Side-chain requirements for an antibody Fv against a bacterial UPF0033 domain-containing protein

The site on this bacterial UPF0033 domain-containing protein poses a problem of mixed chemistry. Across its strands, loops and helix, aliphatic side chains lie among carboxylates and basic groups. A binder must cover nonpolar surface while compensating any charges that it removes from water.

Target sequence: MTSAKILDVRGLSCPEPAMLTREALLSLGKGTLIVLSDSATSCHNIERTGKLAGWKAEVADEDDHSYRITLTK

Starting antibody Fv: VH: QVQLVQSGAEVKKPGSSVKVSCKASGYTFTSYQINWVRQAPGQGLEWMGWIYPRDDKTYYNPKFKGRVTITADKSTSTAYMELSSLRSEDTAVYYCARNDRGNQLAYWGQGTTVTVSS VL: DIVMTQSPDSLAVSLGERATINCRSSQSLSGLLLFHMLEWYQQKPGQPPKLLIYKASTRASGVPDRFSGSGSGTDFTLTISSLQAEDVAVYYCFHNFINDYTFGGGTKVEIK

Predicted starting complex, target first:
Amino acid sequence: MTSAKILDVRGLSCPEPAMLTREALLSLGKGTLIVLSDSATSCHNIERTGKLAGWKAEVADEDDHSYRITLTK
Amino acid sequence: QVQLVQSGAEVKKPGSSVKVSCKASGYTFTSYQINWVRQAPGQGLEWMGWIYPRDDKTYYNPKFKGRVTITADKSTSTAYMELSSLRSEDTAVYYCARNDRGNQLAYWGQGTTVTVSS
Amino acid sequence: DIVMTQSPDSLAVSLGERATINCRSSQSLSGLLLFHMLEWYQQKPGQPPKLLIYKASTRASGVPDRFSGSGSGTDFTLTISSLQAEDVAVYYCFHNFINDYTFGGGTKVEIK
């Protein structure tokens, strides 16, 4: 429960956020990945990438203008 | 300005524990991970683990997983690293470091010297 | 797990000359983006490490132009084009991706 994985793709340009997310999901196989993004476009692409890979996705807005995408499988 | 200020030097006996603090300021504490890195005298850097204070998620270097505990206190913006069952080879400088966006370790504390001697 | 191996262990370079430091990963970091998790840190005596290069080749803020990073696959290089006295330090490469957090062993750079 306390061993989470976090992928911070804030500051990265399209398509890097979604591509790194896909690499991380393949490396993990299952579990929980938290992705931190700083654009609505990257957030949407990350969510879609996760769902297409068979992961459930939840998105939350953060008070620092970032997005938290929680991917679970 | 982002600052990480660590607790003072410690002298410990083998078999005991040490808890090093890292007080953060100049940013939203819950938005970034705090990493712990150590350096034995004359040796290289060794990554120990991180905490994400927003939800207390942690990840540990497997070499330390049984002996290291990383925690955070959001009310004081302070991260802690506790290393148990100390041995002489745990003599090192212990650093905390905050990631910047994109995961690189951009901000470092001043280091805390821990000496383990009989 | 990925092991990062630096060479040489130490390097003596005359002022104004080029210093070249190598870092090799035990597995290829090829794939368009994995080498973007390759960083270089400088540590001067008695100081904490300082970020120099991230994403293999991007200089951190305030880092002089004489520092450059390059490489891909398993082989990465930090170059100091004209060594200055303040560049005496130990230099570390670091690979940082979700399951891999590994420093190289360090390269000590000294004035010849």

All structures here are modelled, and every effect on binding is a prediction rather than a measurement. Binder residues are marked heavy or light and numbered sequentially along each chain.

1. For this binder, heavy p.Ser31Phe, heavy p.Asp55Tyr and light p.His36Tyr together are predicted to help binding. In CDR-H2, heavy Asp55 forms a salt bridge with target Arg68, whereas tyrosine lies against Leu36, Glu62 and Arg68 and hydrogen-bonds to Glu62. In CDR-H1, heavy Phe31 exchanges a hydrogen bond to target Asp64 for packing and keeps its backbone bond to Arg10. In CDR-L1, light Tyr36 leaves target Glu16 to cover Leu12 and Leu20 and bond to the Asp8 backbone. Greater burial by aromatic rings may explain the gain, although no single mutation can be credited. All three are carried forward.

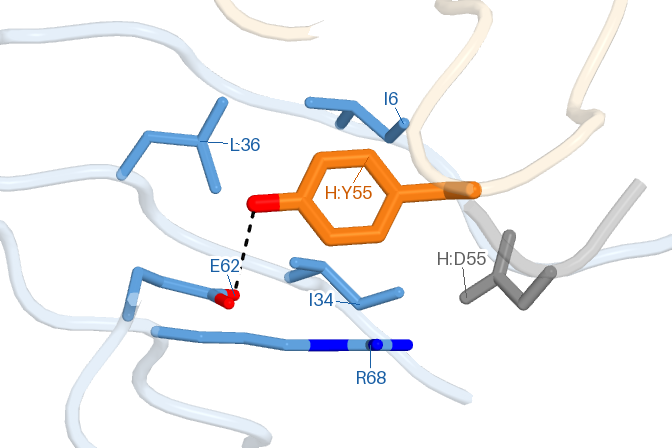
Heavy p.Asp55Tyr is shown with target Ile6, Ile34, Leu36, Glu62 and Arg68, with the old side chain gray, the new one orange and target residues blue. Only one of the repeated predictions is pictured each time, with dashes for its possible hydrogen bonds; the text goes by what most predictions agree on, which may be fewer bonds.

2. Predicted binding by the mutant with heavy p.Tyr52Trp, heavy p.Tyr55Val and light p.Leu33Phe trails far behind that of the best design so far. Heavy Trp52, in CDR-H2, covers more strand surface but loses the hydrogen bond to target Asp8. Heavy Val55 reaches only target Arg68, and light Phe33 merely grazes target Glu23, against which leucine packs. Lost coverage of target Leu36 and Glu62 by heavy residue 55 may contribute, but the effects are not separated.

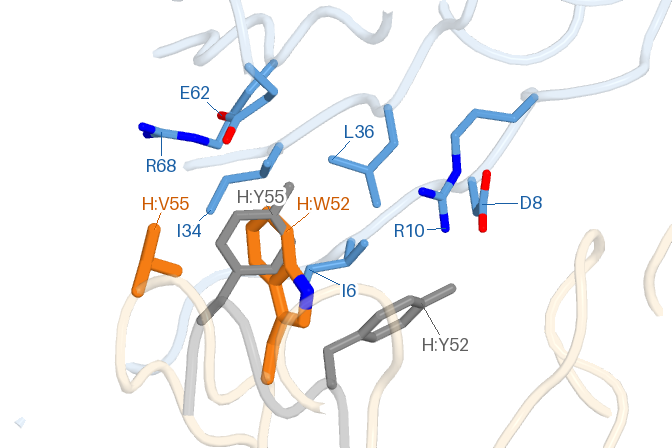
Heavy p.Tyr52Trp and p.Tyr55Val are shown with target Ile6, Asp8, Leu36, Glu62 and Arg68.

3. Applied to this binder, heavy p.Tyr52Leu is predicted to be detrimental to binding. Tyrosine contacts target Ile6 and Leu36 and hydrogen-bonds to Asp8, while leucine retains only Ile6. Salt bridges from heavy Arg54 to target Asp63 and from light Lys55 to target Glu16 also disappear. A branched aliphatic group seems to span this surface less well than a ring.

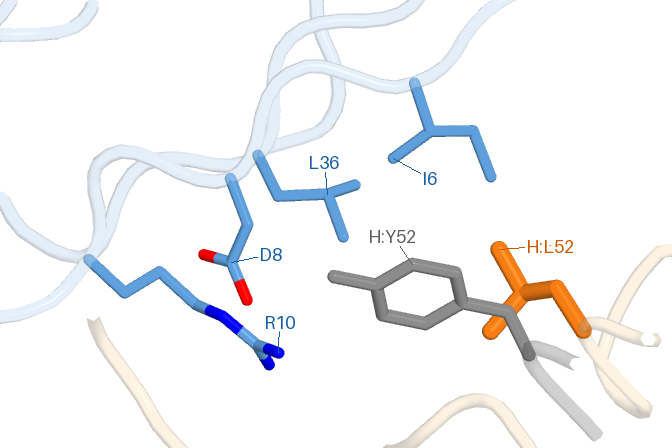
Heavy p.Tyr52Leu is shown with target Ile6, Asp8, Arg10 and Leu36.

4. Heavy p.Arg54Tyr yields what is predicted to be a looser binder. This CDR-H2 arginine pairs with target Glu62, Asp63 and Asp64, whereas tyrosine only brushes Glu62. Neighbouring heavy Tyr55 also loses its hydrogen bond to that glutamate. The acidic stretch appears to need a positive charge, which an aromatic ring cannot supply.

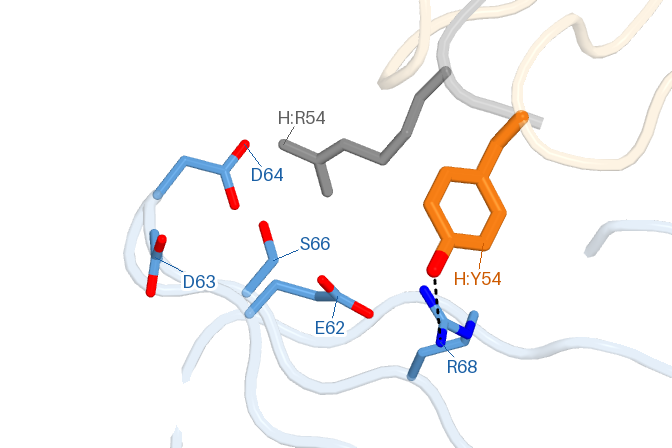
Heavy p.Arg54Tyr is shown with target Glu62, Asp63 and Asp64.

5. With heavy p.Arg101Ser in place, the target is predicted to be engaged less well than by the best design so far. The CDR-H3 arginine forms salt bridges with target Asp38 and Asp64 and rests against Arg10 despite their like charges. Serine offers only a hydrogen bond to the Arg10 backbone, probably too little to replace the packing and ion pairs.

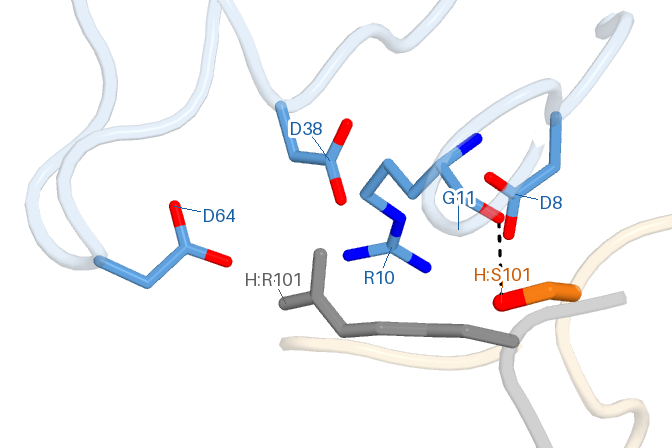
Heavy p.Arg101Ser is shown with target Arg10, Asp38 and Asp64.

6. For this binder, heavy p.Arg101Gln is expected to hinder binding. Glutamine touches target Arg10 and Gly11 but forfeits the salt bridges to Asp38 and Asp64. Relieving the repulsion with a flexible, neutral side chain apparently does not repay that loss.

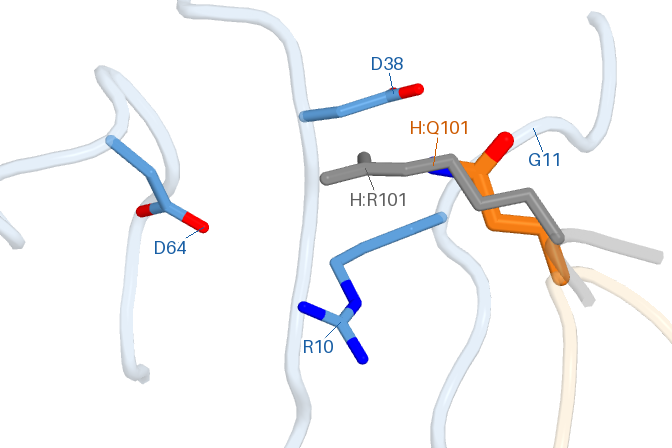
Heavy p.Arg101Gln is shown with target Arg10, Gly11, Asp38 and Asp64.

7. Modelled binding by the light p.Tyr36Glu mutant falls far short of that of the best design so far. Tyrosine covers target Leu12 and Leu20 and bonds to the Asp8 backbone, whereas glutamate finds no stable partner. Light Asn99 also loses target Lys5 and Ile6. A carboxylate is presumably costly to bury beside leucines, especially near target Glu16.

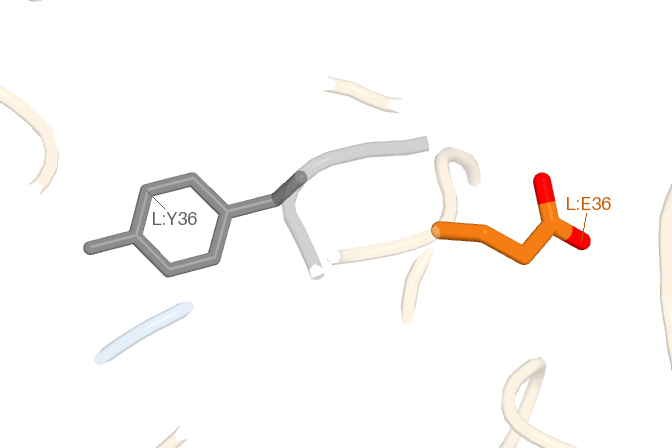
Light p.Tyr36Glu is shown with the old binder superimposed on the new pose and no target residues drawn.

8. Applied to this binder, heavy p.Arg101Tyr is predicted to be beneficial for binding. Tyrosine gives up the salt bridges to target Asp38 and Asp64, but both packs against and hydrogen-bonds to Arg10. Light Tyr36 also gains a hydrogen bond to target Glu16. Since serine and glutamine likewise remove the charge repulsion, the advantage probably lies in placing a broad ring against arginine, perhaps through a cation–π interaction. The mutation is carried forward.

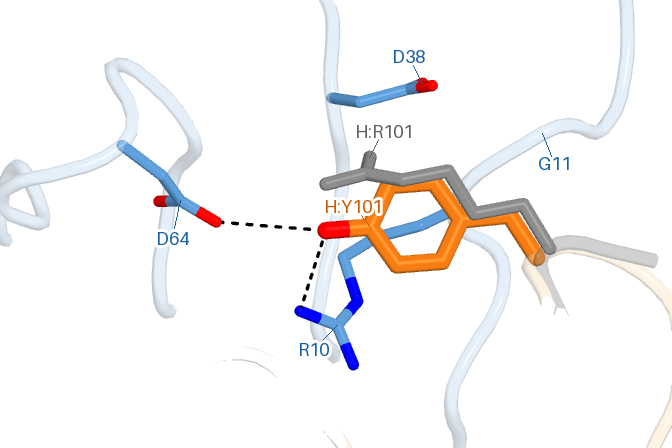
Heavy p.Arg101Tyr is shown with target Arg10, Gly11, Asp38 and Asp64.

9. Heavy p.Lys57Arg is predicted to yield a much looser binder. The CDR-H2 lysine skims target Ser3, Ala4 and Ile34, while arginine settles against Ala4. These contacts do not explain so large a loss from a mutation that conserves charge.

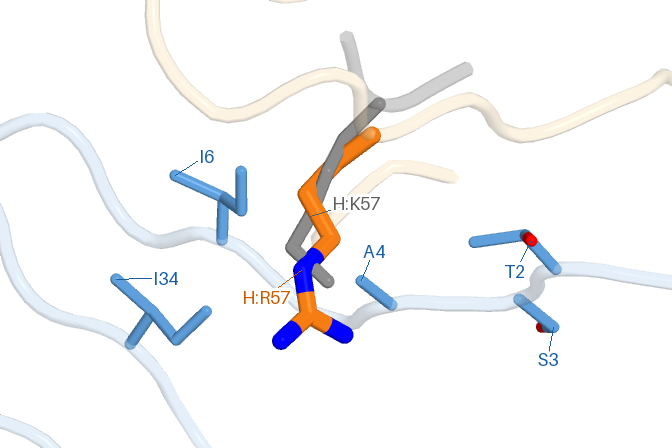
Heavy p.Lys57Arg is shown with target Ser3, Ala4, Ile6 and Ile34.

10. With heavy p.Phe31Tyr, p.Arg54His and p.Tyr55Met in place, predicted engagement of the target is far poorer than for the best design so far. Heavy His54 contacts target Arg68 in place of the salt bridges to the acidic stretch. Heavy Met55 touches target Ile34 instead of Leu36, Glu62 and Arg68, and heavy Tyr31 keeps target Arg10 and Asp64 but loses Asp63. The missing ion pairs are a plausible cause, as in mutant 4, although their share is unknown.

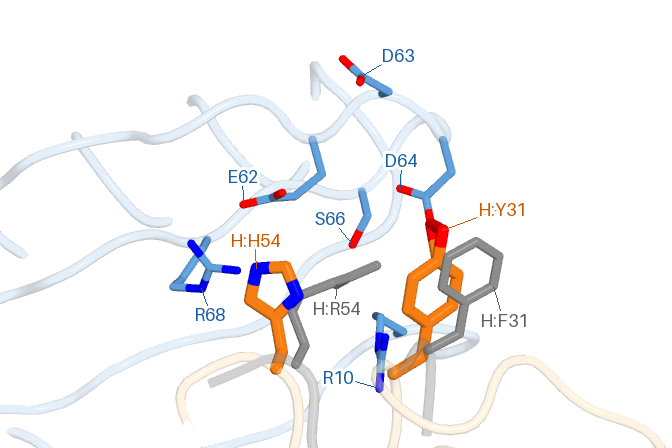
Heavy p.Arg54His and p.Phe31Tyr are shown with target Arg10, Glu62, Asp63, Asp64 and Arg68.

11. For this binder, heavy p.Tyr55Ile, p.Asn99Tyr and p.Gly102Leu are predicted to hinder binding severely. The mutant cannot be placed reliably on the target, so its contacts are unknown. It lacks the ring of heavy Tyr55 and adds bulk in CDR-H3, where heavy Asn99 lies near target Asp8 and heavy Gly102 bonds backbone to backbone with target Arg10. Crowding of this close approach is one possible explanation.

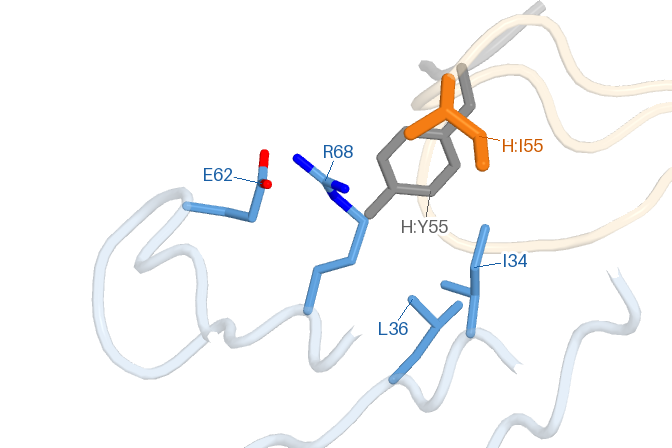
Heavy p.Tyr55Ile is shown with target Ile34, Leu36, Glu62 and Arg68.

12. Computed binding by the heavy p.Gln33Phe mutant surpasses that of the best design so far. The CDR-H1 glutamine makes no persistent contact, whereas phenylalanine lies across target Ile6, Asp8 and Leu36. Heavy Tyr52 meanwhile releases target Ile6 and Asp8 and hydrogen-bonds to Arg10. The new ring probably fills unused space over the strands, and it is carried forward.

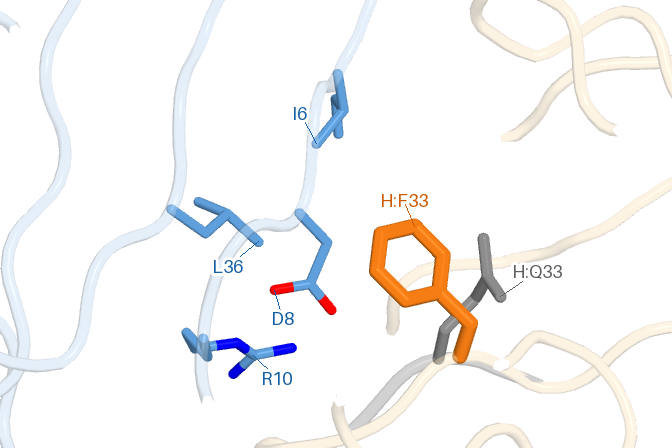
Heavy p.Gln33Phe is shown with target Ile6, Asp8, Arg10 and Leu36.

13. Applied to this binder, heavy p.Tyr52Phe is predicted to be roughly neutral for binding. Phenylalanine loses the hydrogen bond to target Arg10, keeps Leu36 and picks up Ile6. With heavy Phe33 present, the hydroxyl therefore seems dispensable. The best design so far retains tyrosine.

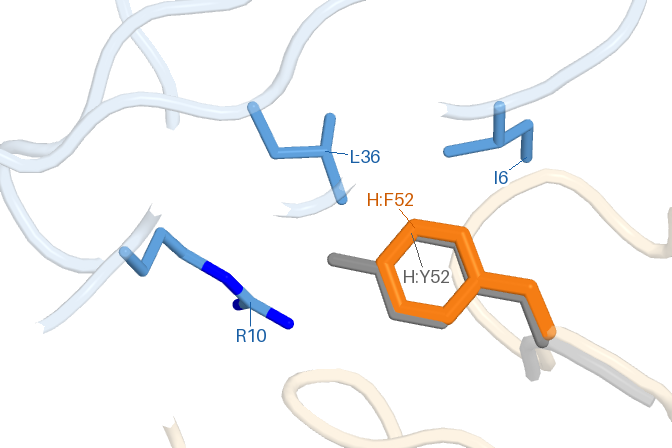
Heavy p.Tyr52Phe is shown with target Ile6, Arg10 and Leu36.

14. Light p.Leu32Asn, p.Leu33Arg and p.Ile98Gln together are expected to yield a far looser binder. Before mutation, light Leu32 in CDR-L1 covers target Met19, Leu20 and Glu23, and light Leu33 also meets that glutamate. Light Ile98 in CDR-L3 touches target Lys5 and Ala24. No dependable arrangement emerges for the mutant, so a loss of nonpolar cover over the helix remains an inference.

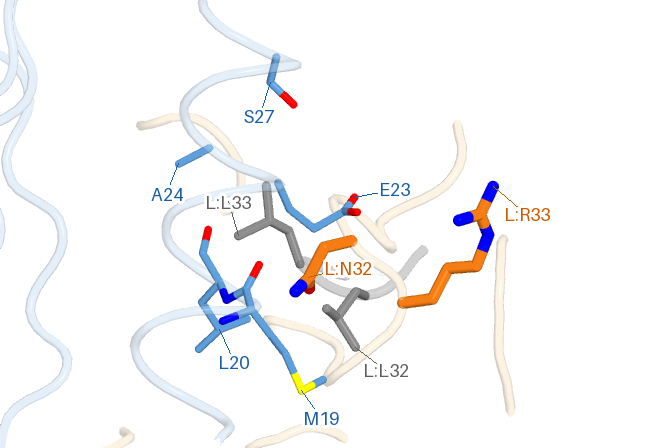
Light p.Leu32Asn and p.Leu33Arg are superimposed on the earlier design's pose, with target Met19, Leu20, Glu23 and Ala24.

15. With heavy p.Tyr52Leu, heavy p.Tyr101Glu and light p.Ile98Gln in place, the target is predicted to be engaged far less well than by the best design so far. The mutations remove the rings facing target Leu36 and Arg10 and the aliphatic group facing Lys5 and Ala24. The modelled complex is too uncertain to show whether the glutamate pairs with Arg10. Only heavy p.Tyr52Leu is also tested alone, with a predicted loss in an earlier background.

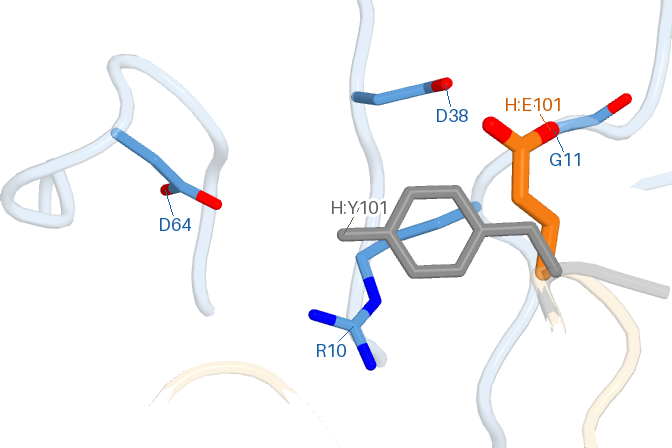
Heavy p.Tyr101Glu is superimposed on the earlier design's pose, with target Arg10, Gly11, Asp38 and Asp64.

The best design overall is mutant 12, which carries heavy p.Ser31Phe, p.Gln33Phe, p.Asp55Tyr and p.Arg101Tyr with light p.His36Tyr. It is predicted to bind far better than the starting Fv, and its interface is modelled with confidence.

Final sequence: VH: QVQLVQSGAEVKKPGSSVKVSCKASGYTFTFYFINWVRQAPGQGLEWMGWIYPRYDKTYYNPKFKGRVTITADKSTSTAYMELSSLRSEDTAVYYCARNDYGNQLAYWGQGTTVTVSS VL: DIVMTQSPDSLAVSLGERATINCRSSQSLSGLLLFYMLEWYQQKPGQPPKLLIYKASTRASGVPDRFSGSGSGTDFTLTISSLQAEDVAVYYCFHNFINDYTFGGGTKVEIK

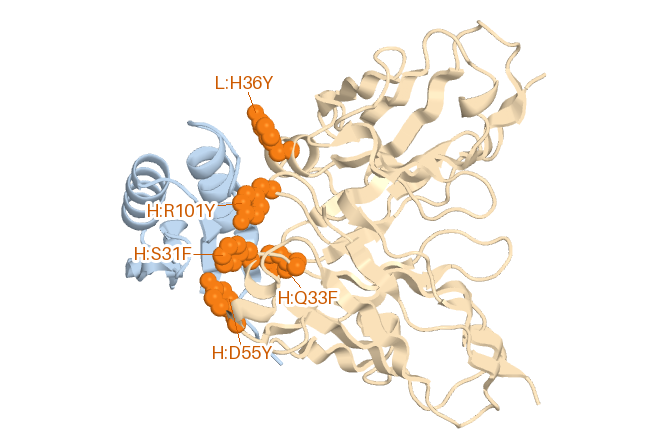
The whole final complex is shown with the target pale blue, the binder pale orange and side chains that differ from the start as orange spheres.

The predictions favor aromatic cover of this site, with positive charge kept opposite the acidic stretch. Single mutations support phenylalanine at heavy 33 and tyrosine or phenylalanine at heavy 52, over target Ile6 and Leu36. They also support tyrosine at heavy 101 against target Arg10, tyrosine at light 36 beside target Glu16 and Leu20, and arginine at heavy 54 facing target Glu62 to Asp64. Heavy Phe31 and Tyr55 and the aliphatic light Leu32, Leu33 and Ile98 also carry the interface, although their support comes only from combined mutations.

The predictions disfavor leucine at heavy 52, loss of the charge at heavy 54, serine or glutamine at heavy 101, glutamate at light 36 and, for unclear reasons, arginine in place of heavy Lys57. More tentatively, they argue against added bulk at heavy 99 and 102 and against polar replacements for the light-chain aliphatic residues that cover the target helix.